Biochemist: The target is the UPF0250 protein HMPREF1052_1112 from Pasteurellaceae: MATEQDFEKLKEVMEFPAKMTFKVAGINREGLAADLVAVVQQYLKGDYTPRETKSSKGTYNSVSIDIVAENFDQVETLYKELAKVDGVKLVI

The starting binder is a nanobody: QVQLVETGGGLVQPGGSLRLSCTASGFTISGAYMTWYRQAPGKQRELVAVIGPDGSYTNYTDSVRGRFTISRDNTKNMVYLQMNSLKPEDTAVYYCNVALFGSWGQGTQVTVSS

Folding the sequences together gives this model.
């Protein structure tokens, strides 16, 4: 299991602003992508166009959101807060 | 299911070279910061290198700078670590990862010994 200690050095070496994509896997429910965008907007003002891909059986949804992070705290916070959204199974 | 599989480790003499590969499955690496870490016996896992989504940004821990090169091929969904001028202190299990992803693969063993 990865820990906060594993990421301390990454915090020191990453440069910002940093373009990156959050990939979120969750159950296929109405409003998942909108809920994820709302979380991102709480921490990073802007307009976001999520990209969605359904699993072959339609049970799951993968939502990708491109951001430009201003600092490592935003990246860390978004990983934590996106994981709390109802129906989310995994944030990459 | 998301997997990262590391290959290319082995036994090499000091001064030698190895090229590690990381194959991702269950997601695409496009858009992600990708990393290599290593863990020697009895030590904490440490960051080795990081590469940005398009490959234009790279950075390294000081002990490997100038000797190791991280690269990526987004079309193959792979990340690489070219390791030159290897030293006994590089002996470790090497892991690739996605930025803040919460789990590790099995890694690949690199042993540098005379």
């Amino acid at each position: 299991m990865a820990t906060e200690q594993d990421f301390e050095k990454l915090k020191e070496v990453m440069e910002f602003p940093a373009k990156m994509t959050f990939k979120v896997a969750g159950i296929n429910r109405e409003g998942l992508a909108a809920d994820l965008v709302a979380v991102v907007q709480q921490y990073l003002k802007g307009d976001y166009t999520p990209r969605e891909t359904k699993s072959s059986k339609g049970t799951y949804n993968s939502v990708s959101i491109d951001i430009v992070a201003e600092n490592f705290d935003q990246v860390e916070t978004l990983y934590k807060e996106l994981a709390k959204v109802d129906g989310v199974k995994l944030v990459i | 299911q998301v997997q990262l599989v590391e290959t290319g480790g082995g036994l090499v003499q000091p001064g030698g070279s190895l090229r590690l590969s990381c194959t991702a499955s269950g997601f695409t690496i496009s858009g992600a910061y990708m990393t290599w870490y290593r863990q020697a016996p009895g030590k904490q896992r440490e960051l080795v290198a990081v590469i940005g989504p398009d490959g234009s940004y790279t950075n390294y821990t000081d002990s490997v700078r100038g000797r190791f090169t991280i690269s990526r091929d987004n079309t193959k969904n792979m990340v690489y670590l070219q390791m030159n001028s290897l030293k006994p202190e590089d002996t470790a299990v090497y892991y690739c990862n996605v930025a803040l992803f919460g789990s590790w693969g099995q890694g690949t063993q690199v042993t540098v010994s005379s």

Where do they meet?

Structural biologist: The site spans the target's N-terminus, helical residues including Asp6, Phe7, Leu10, Val13, Phe72, Val75 and Tyr79, a loop with Met14 and Glu15, strand residues from Ala18 to Lys23, and Leu90 and Ile92 at the C-terminus. Numbering is sequential along each chain, not an antibody scheme. All structures and outcomes here come from prediction, not from an assay.

Biochemist: Take isoleucine in place of the binder's Tyr57, a CDR2 residue that hydrogen-bonds to the target's Val13 backbone and rests against Glu15. What happens?

Structural biologist: The modelled interface deteriorates sharply, and no reliable pose emerges. Isoleucine's branching near the backbone may fit poorly here, but that is a guess. The starting sequence remains the working design.

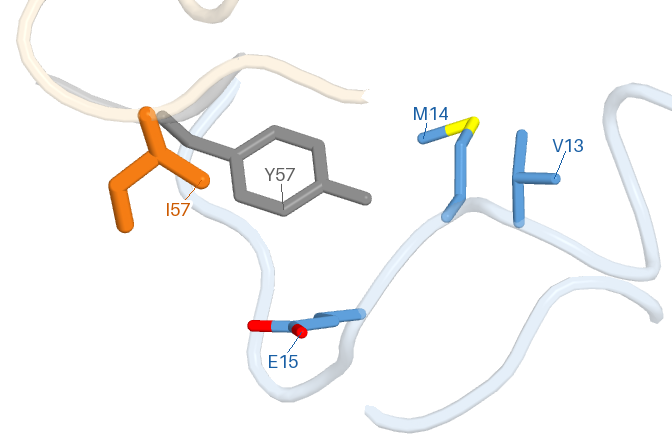
Isoleucine (orange) in place of Tyr57 (gray), laid onto the earlier pose, with target Val13, Met14 and Glu15 (blue). Dashes in these pictures mark polar contacts in a single prediction; some don't hold up in repeat predictions, and the text doesn't count them.

Biochemist: Phe101 in CDR3 lies against the target's Leu90 and Ile92. What about arginine in its place?

Structural biologist: Predicted affinity is about the same, so the working design stays. Arginine only grazes the target's Ala2, but binder Thr28 gains hydrogen bonds to Lys23 and binder Ala99 meets Tyr79, perhaps compensating.

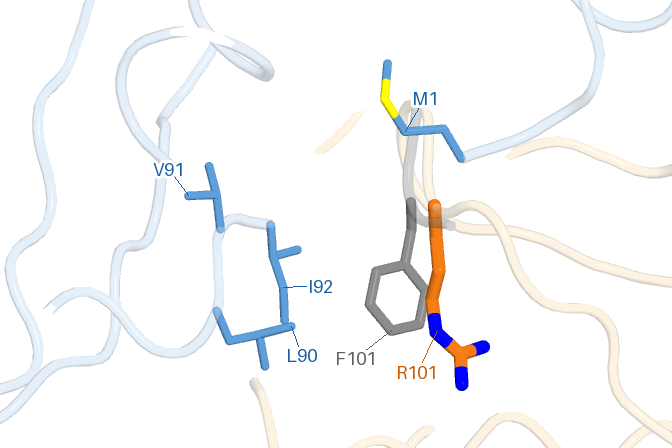
Arginine in place of Phe101, with target Met1, Leu90 and Ile92.

Biochemist: CDR1's Tyr33 sits against target Met14, Ala18 and Met20. Suppose we have asparagine in place of Tyr33, arginine in place of Tyr57 and threonine in place of Phe101?

Structural biologist: The modelled interaction gets much weaker. The pose shifts, Asn33 reaches Met14 and the Glu15 backbone but not Ala18 or Met20, and binder Val2 and Phe27 leave the target's Ile92. Lost hydrophobic packing is a plausible cause, though no single mutation can be blamed.

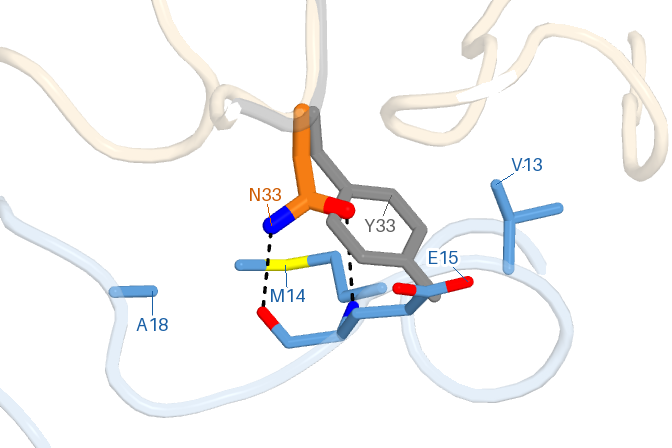
Asparagine in place of Tyr33, with the old binder laid onto the new pose, beside target Met14, Glu15 and Ala18.

Biochemist: In CDR3, Ala99 skims target Leu10 and Tyr79, while Leu100 nestles among Phe7, Phe72, Val75, Glu76 and Tyr79. How about asparagine in place of Ala99 and serine in place of Leu100?

Structural biologist: That is expected to hurt badly, and the binder has no dependable placement. Small, polar serine probably cannot fill that largely hydrophobic pocket, although asparagine may contribute too.

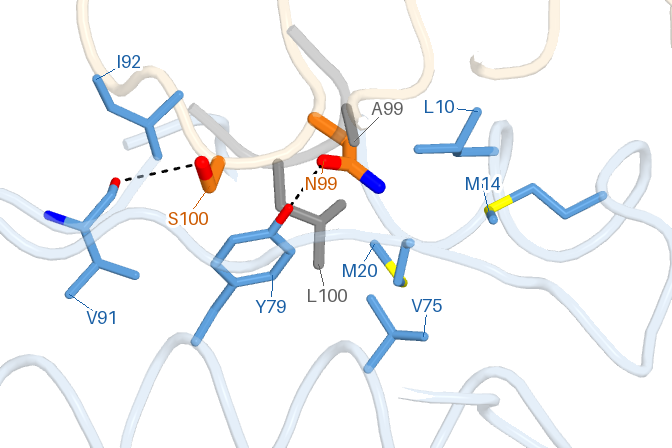
Asparagine in place of Ala99 and serine in place of Leu100, with target Leu10, Met20, Val75 and Tyr79.

Biochemist: And tyrosine in place of Ser30, whose backbone hydrogen-bonds from CDR1 to the target's Lys23?

Structural biologist: The modelled interface is essentially unchanged, and the mutation is not kept. The same bond persists, presumably because it needs no particular side chain.

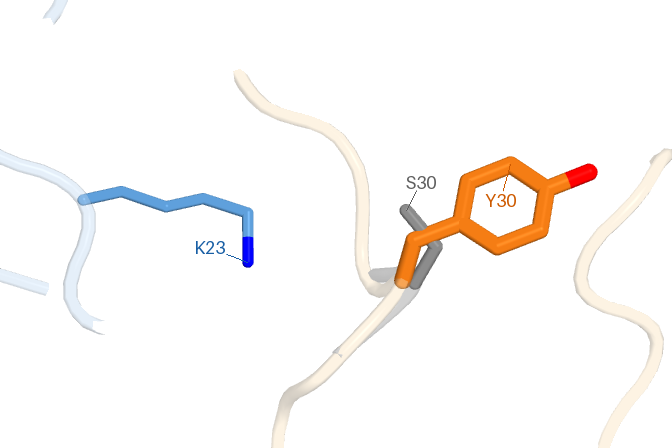
Tyrosine in place of Ser30, with target Lys23.

Biochemist: CDR3's Gly102 pairs backbone to backbone with target Ala2. What of tyrosine in place of Gly102, with asparagine in place of Ser30?

Structural biologist: Predicted affinity is higher, and this becomes the working design. Both backbone bonds survive, Tyr102 leans on target Met1 and Leu90, and binder Thr28 bonds to Lys23. The ring may cover surface that glycine leaves bare, but the two mutations share the credit.

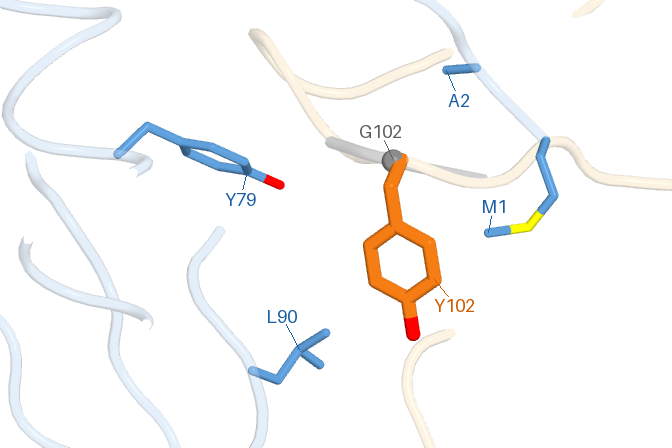
Tyrosine in place of Gly102, with target Met1, Ala2 and Leu90.

Biochemist: Ala32 in CDR1 has no consistent contact with the target. What does leucine in its place do?

Structural biologist: The modelled interaction gets stronger, so Leu32 joins the working design. It reaches target Lys23 and Ile92, and the binder's framework Arg45 gains a salt bridge to Asp6. The longer nonpolar side chain likely suits both isoleucine and the hydrocarbon stem of lysine.

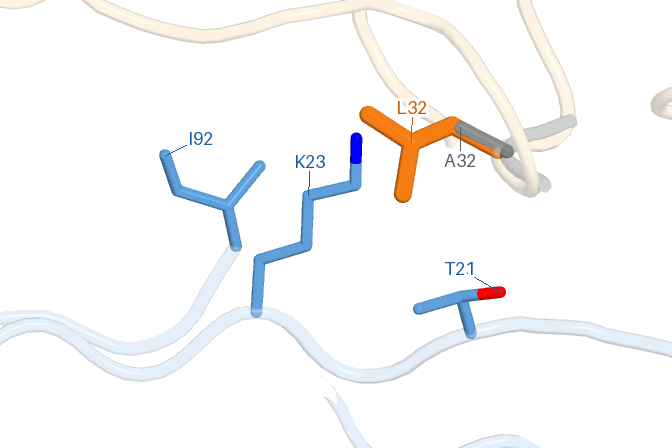
Leucine in place of Ala32, with target Thr21, Lys23 and Ile92.

Biochemist: Binder Thr28 bonds to target Lys23, Gly31 pairs with the Thr21 backbone, and CDR2's Asn59 touches Val13. Consider serine in place of Thr28, serine in place of Gly31 and arginine in place of Asn59.

Structural biologist: Predicted affinity is far lower. Arg59 forms a salt bridge with target Glu15 and Ser31 bonds to Thr21, but the backbone pairing disappears, and binder residues 28 and 30 lose their bonds to Lys23. Loosening CDR1 from the strand seems to outweigh the gains.

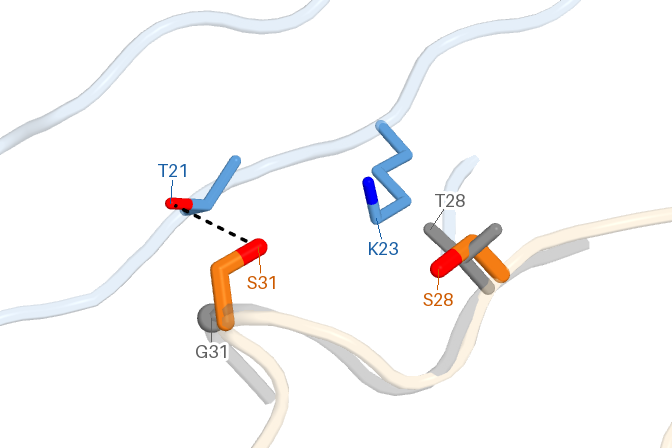
Serine in place of Gly31 and of Thr28, with target Thr21 and Lys23.

Biochemist: What about isoleucine in place of CDR1's Thr35, which now only brushes target Leu10?

Structural biologist: It is expected to hurt. Ile35 does pack against Leu10, but binder Val50 loses that contact, and the bonds from binder Tyr37 to Asp6 and Tyr102 to Ala2 go. Despite gains at target Val13 and Tyr79, the extra bulk may unsettle the helix's fit.

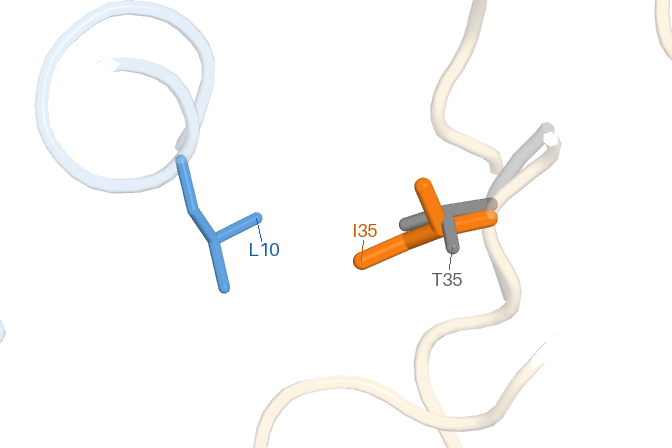
Isoleucine in place of Thr35, with target Leu10.

Biochemist: CDR1's Ile29 scarcely reaches target Lys23. What follows from proline in place of Ile29, plus histidine in place of Tyr33, on the patch around Met20?

Structural biologist: The modelled interface deteriorates greatly. His33 holds target Met14 but loses Ala18 and Met20, while Pro29 stays peripheral. The smaller, more polar ring may underfill the patch, or proline may distort the loop.

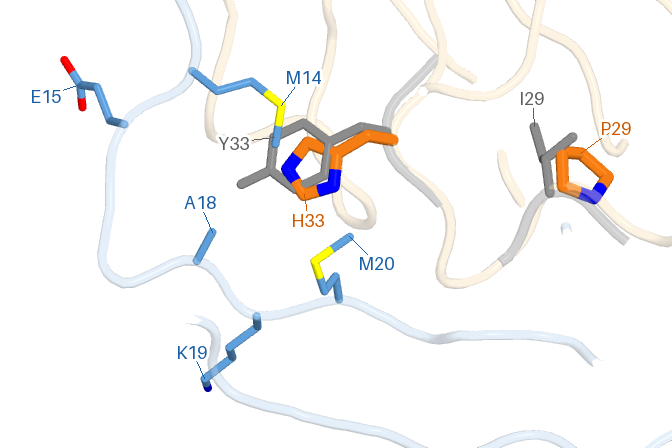
Histidine in place of Tyr33 and proline in place of Ile29, with target Met14, Ala18 and Met20.

Biochemist: Now phenylalanine in place of Tyr57, arginine in place of Phe101 and arginine in place of Tyr102. The old residues touch target Val13 and Glu15, Leu90 and Ile92, and Met1 and Ala2, respectively.

Structural biologist: Together they are expected to help, and all enter the working design. Phe57 gives up the hydrogen bond and lies against target Met14 and Glu15. Arg102 keeps the Ala2 backbone bond and packs against Ala2 and Phe7, which Arg101 merely grazes. Since Arg101 alone was neutral earlier, the new packing at 57 or 102 is the likelier source.

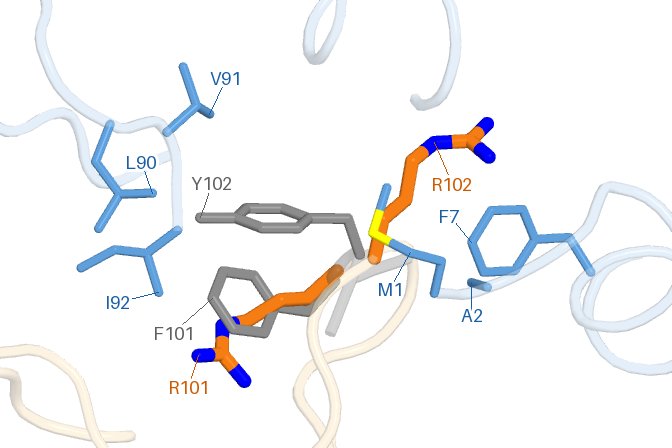
Arginine in place of Tyr102 and of Phe101, with target Ala2, Phe7, Leu90 and Ile92.

Biochemist: From there, what about glycine in place of Asn30, whose backbone binds target Lys23, with phenylalanine in place of Arg101 and glycine in place of Arg102, both beside Ala2 and Phe7?

Structural biologist: The modelled interaction gets weaker. The backbone bonds remain and Phe101 recovers target Leu90 and Ile92, but Gly102 cannot pack against Phe7. That loss, or added flexibility from the glycines, may be responsible.

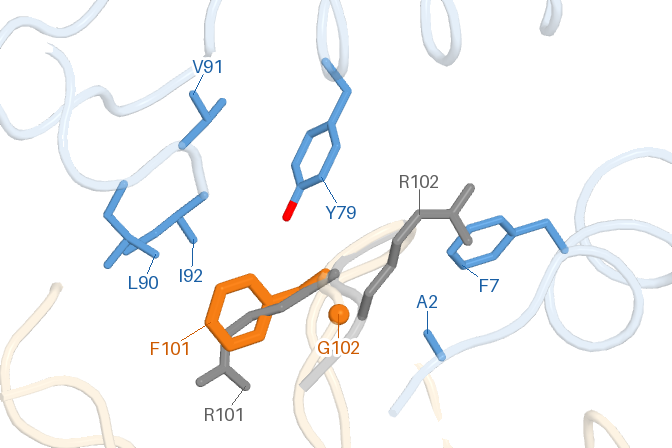
Glycine in place of Arg102 and phenylalanine in place of Arg101, with target Ala2, Phe7, Leu90 and Ile92.

Biochemist: And arginine in place of Phe57, which lies on target Met14 and Glu15?

Structural biologist: Predicted affinity hardly moves, so Phe57 stays. Arginine hydrogen-bonds to the backbone of target Glu15 and Pro17, apparently an even trade for the ring's packing.

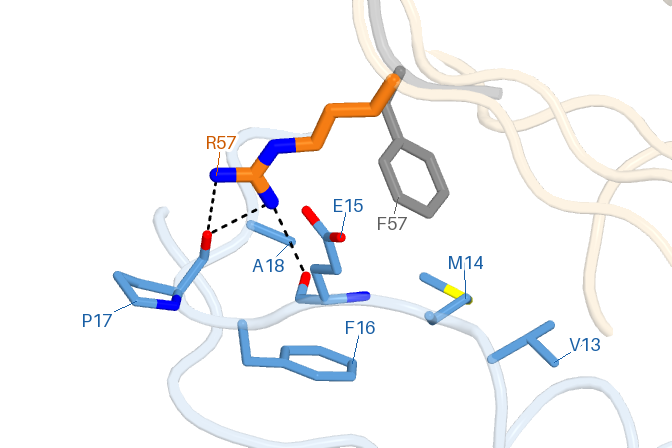
Arginine in place of Phe57, with target Met14, Glu15 and Pro17.

Biochemist: Take asparagine in place of Tyr33 and glycine in place of Arg102, the residues covering target Met14, Ala18 and Met20, and Ala2 and Phe7.

Structural biologist: The modelled interface deteriorates severely, leaving no credible pose. Gly102 has appeared with a milder penalty, so I suspect Asn33, though it is not isolated.

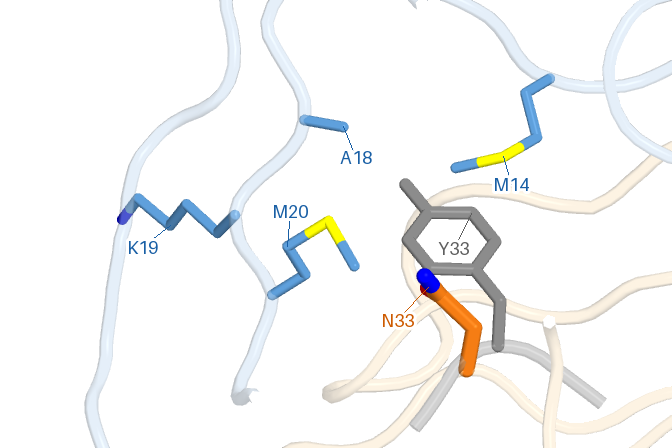
Asparagine in place of Tyr33, with target Met14, Ala18 and Met20.

Biochemist: How does asparagine in place of Phe57 fare, against that same Met14 and Glu15 stretch of the target?

Structural biologist: The modelled interaction is about as strong, and the working design stands. Asn57 makes no lasting contact, so the ring seems dispensable here. Lost contacts alone therefore hardly explain isoleucine's result in the starting design.

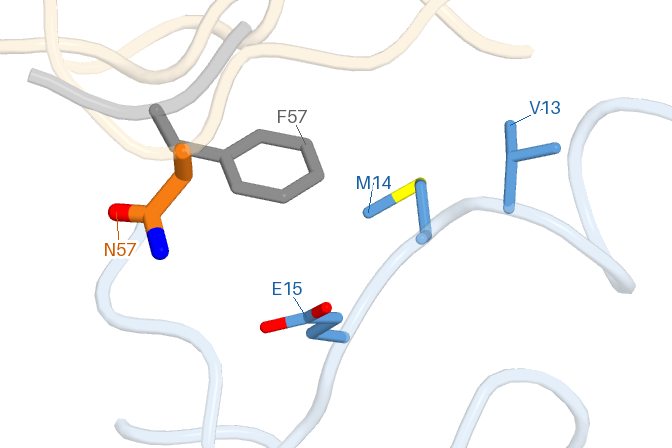
Asparagine in place of Phe57, with target Val13, Met14 and Glu15.

Biochemist: What about glutamine in place of Asn30, tryptophan in place of Tyr33 and leucine in place of Arg102, at the contacts with target Lys23, the Met20 patch and Ala2?

Structural biologist: Predicted affinity is lower. Gln30 keeps its bond, and Trp33 covers the patch and adds a bond to the target's Lys19 backbone. Leu102 packs against Ala2, Asp6 and Phe7 but loses the backbone pairing, while binder Leu100 slips off Phe7. Those CDR3 losses may outweigh the gains.

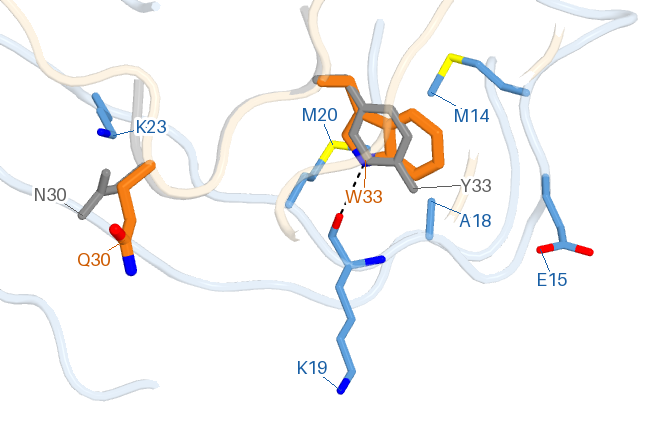
Tryptophan in place of Tyr33 and glutamine in place of Asn30, with target Met14, Lys19, Met20 and Lys23.

Biochemist: Which design is best overall?

Structural biologist: The one carrying Asn30, Leu32, Phe57, Arg101 and Arg102. Its modelled interface is confident, and its predicted affinity is far higher than at the start: QVQLVETGGGLVQPGGSLRLSCTASGFTINGLYMTWYRQAPGKQRELVAVIGPDGSFTNYTDSVRGRFTISRDNTKNMVYLQMNSLKPEDTAVYYCNVALRRSWGQGTQVTVSS

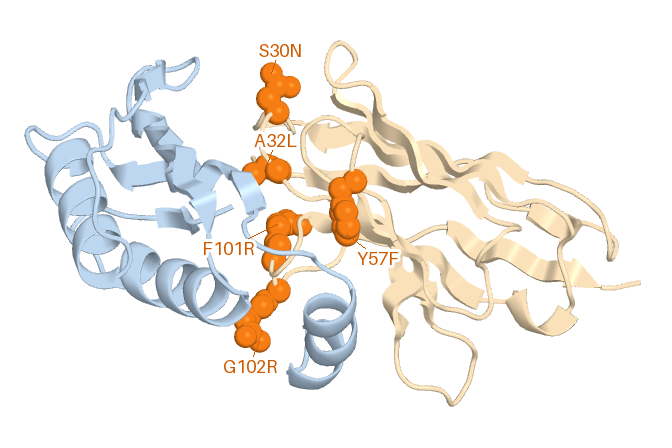
The whole final complex, with the target pale blue, the binder pale orange and side chains that differ from the start as orange spheres.

Biochemist: So what does this target want?

Structural biologist: The predictions favor hydrophobic side chains on the binder: Tyr33 over target Met14, Ala18 and Met20, Leu100 among Phe7, Phe72, Val75 and Tyr79, and Leu32 against Lys23. They favor keeping binder Thr28 and Gly31 bonded to the target strand, and a large residue at 102 that preserves the backbone bond to Ala2. The binder's framework contributes too, with Tyr37 and Arg45 at Asp6, Leu47 at Leu10 and Val2 at Ile92.

Binder positions 30, 57 and 101 look more tolerant. The predictions argue against isoleucine at 35 or 57 and, from combined mutations only, against smaller polar residues at 33 or 100. New contacts seem a poor bargain when they cost existing backbone hydrogen bonds at the target's strand or N-terminus.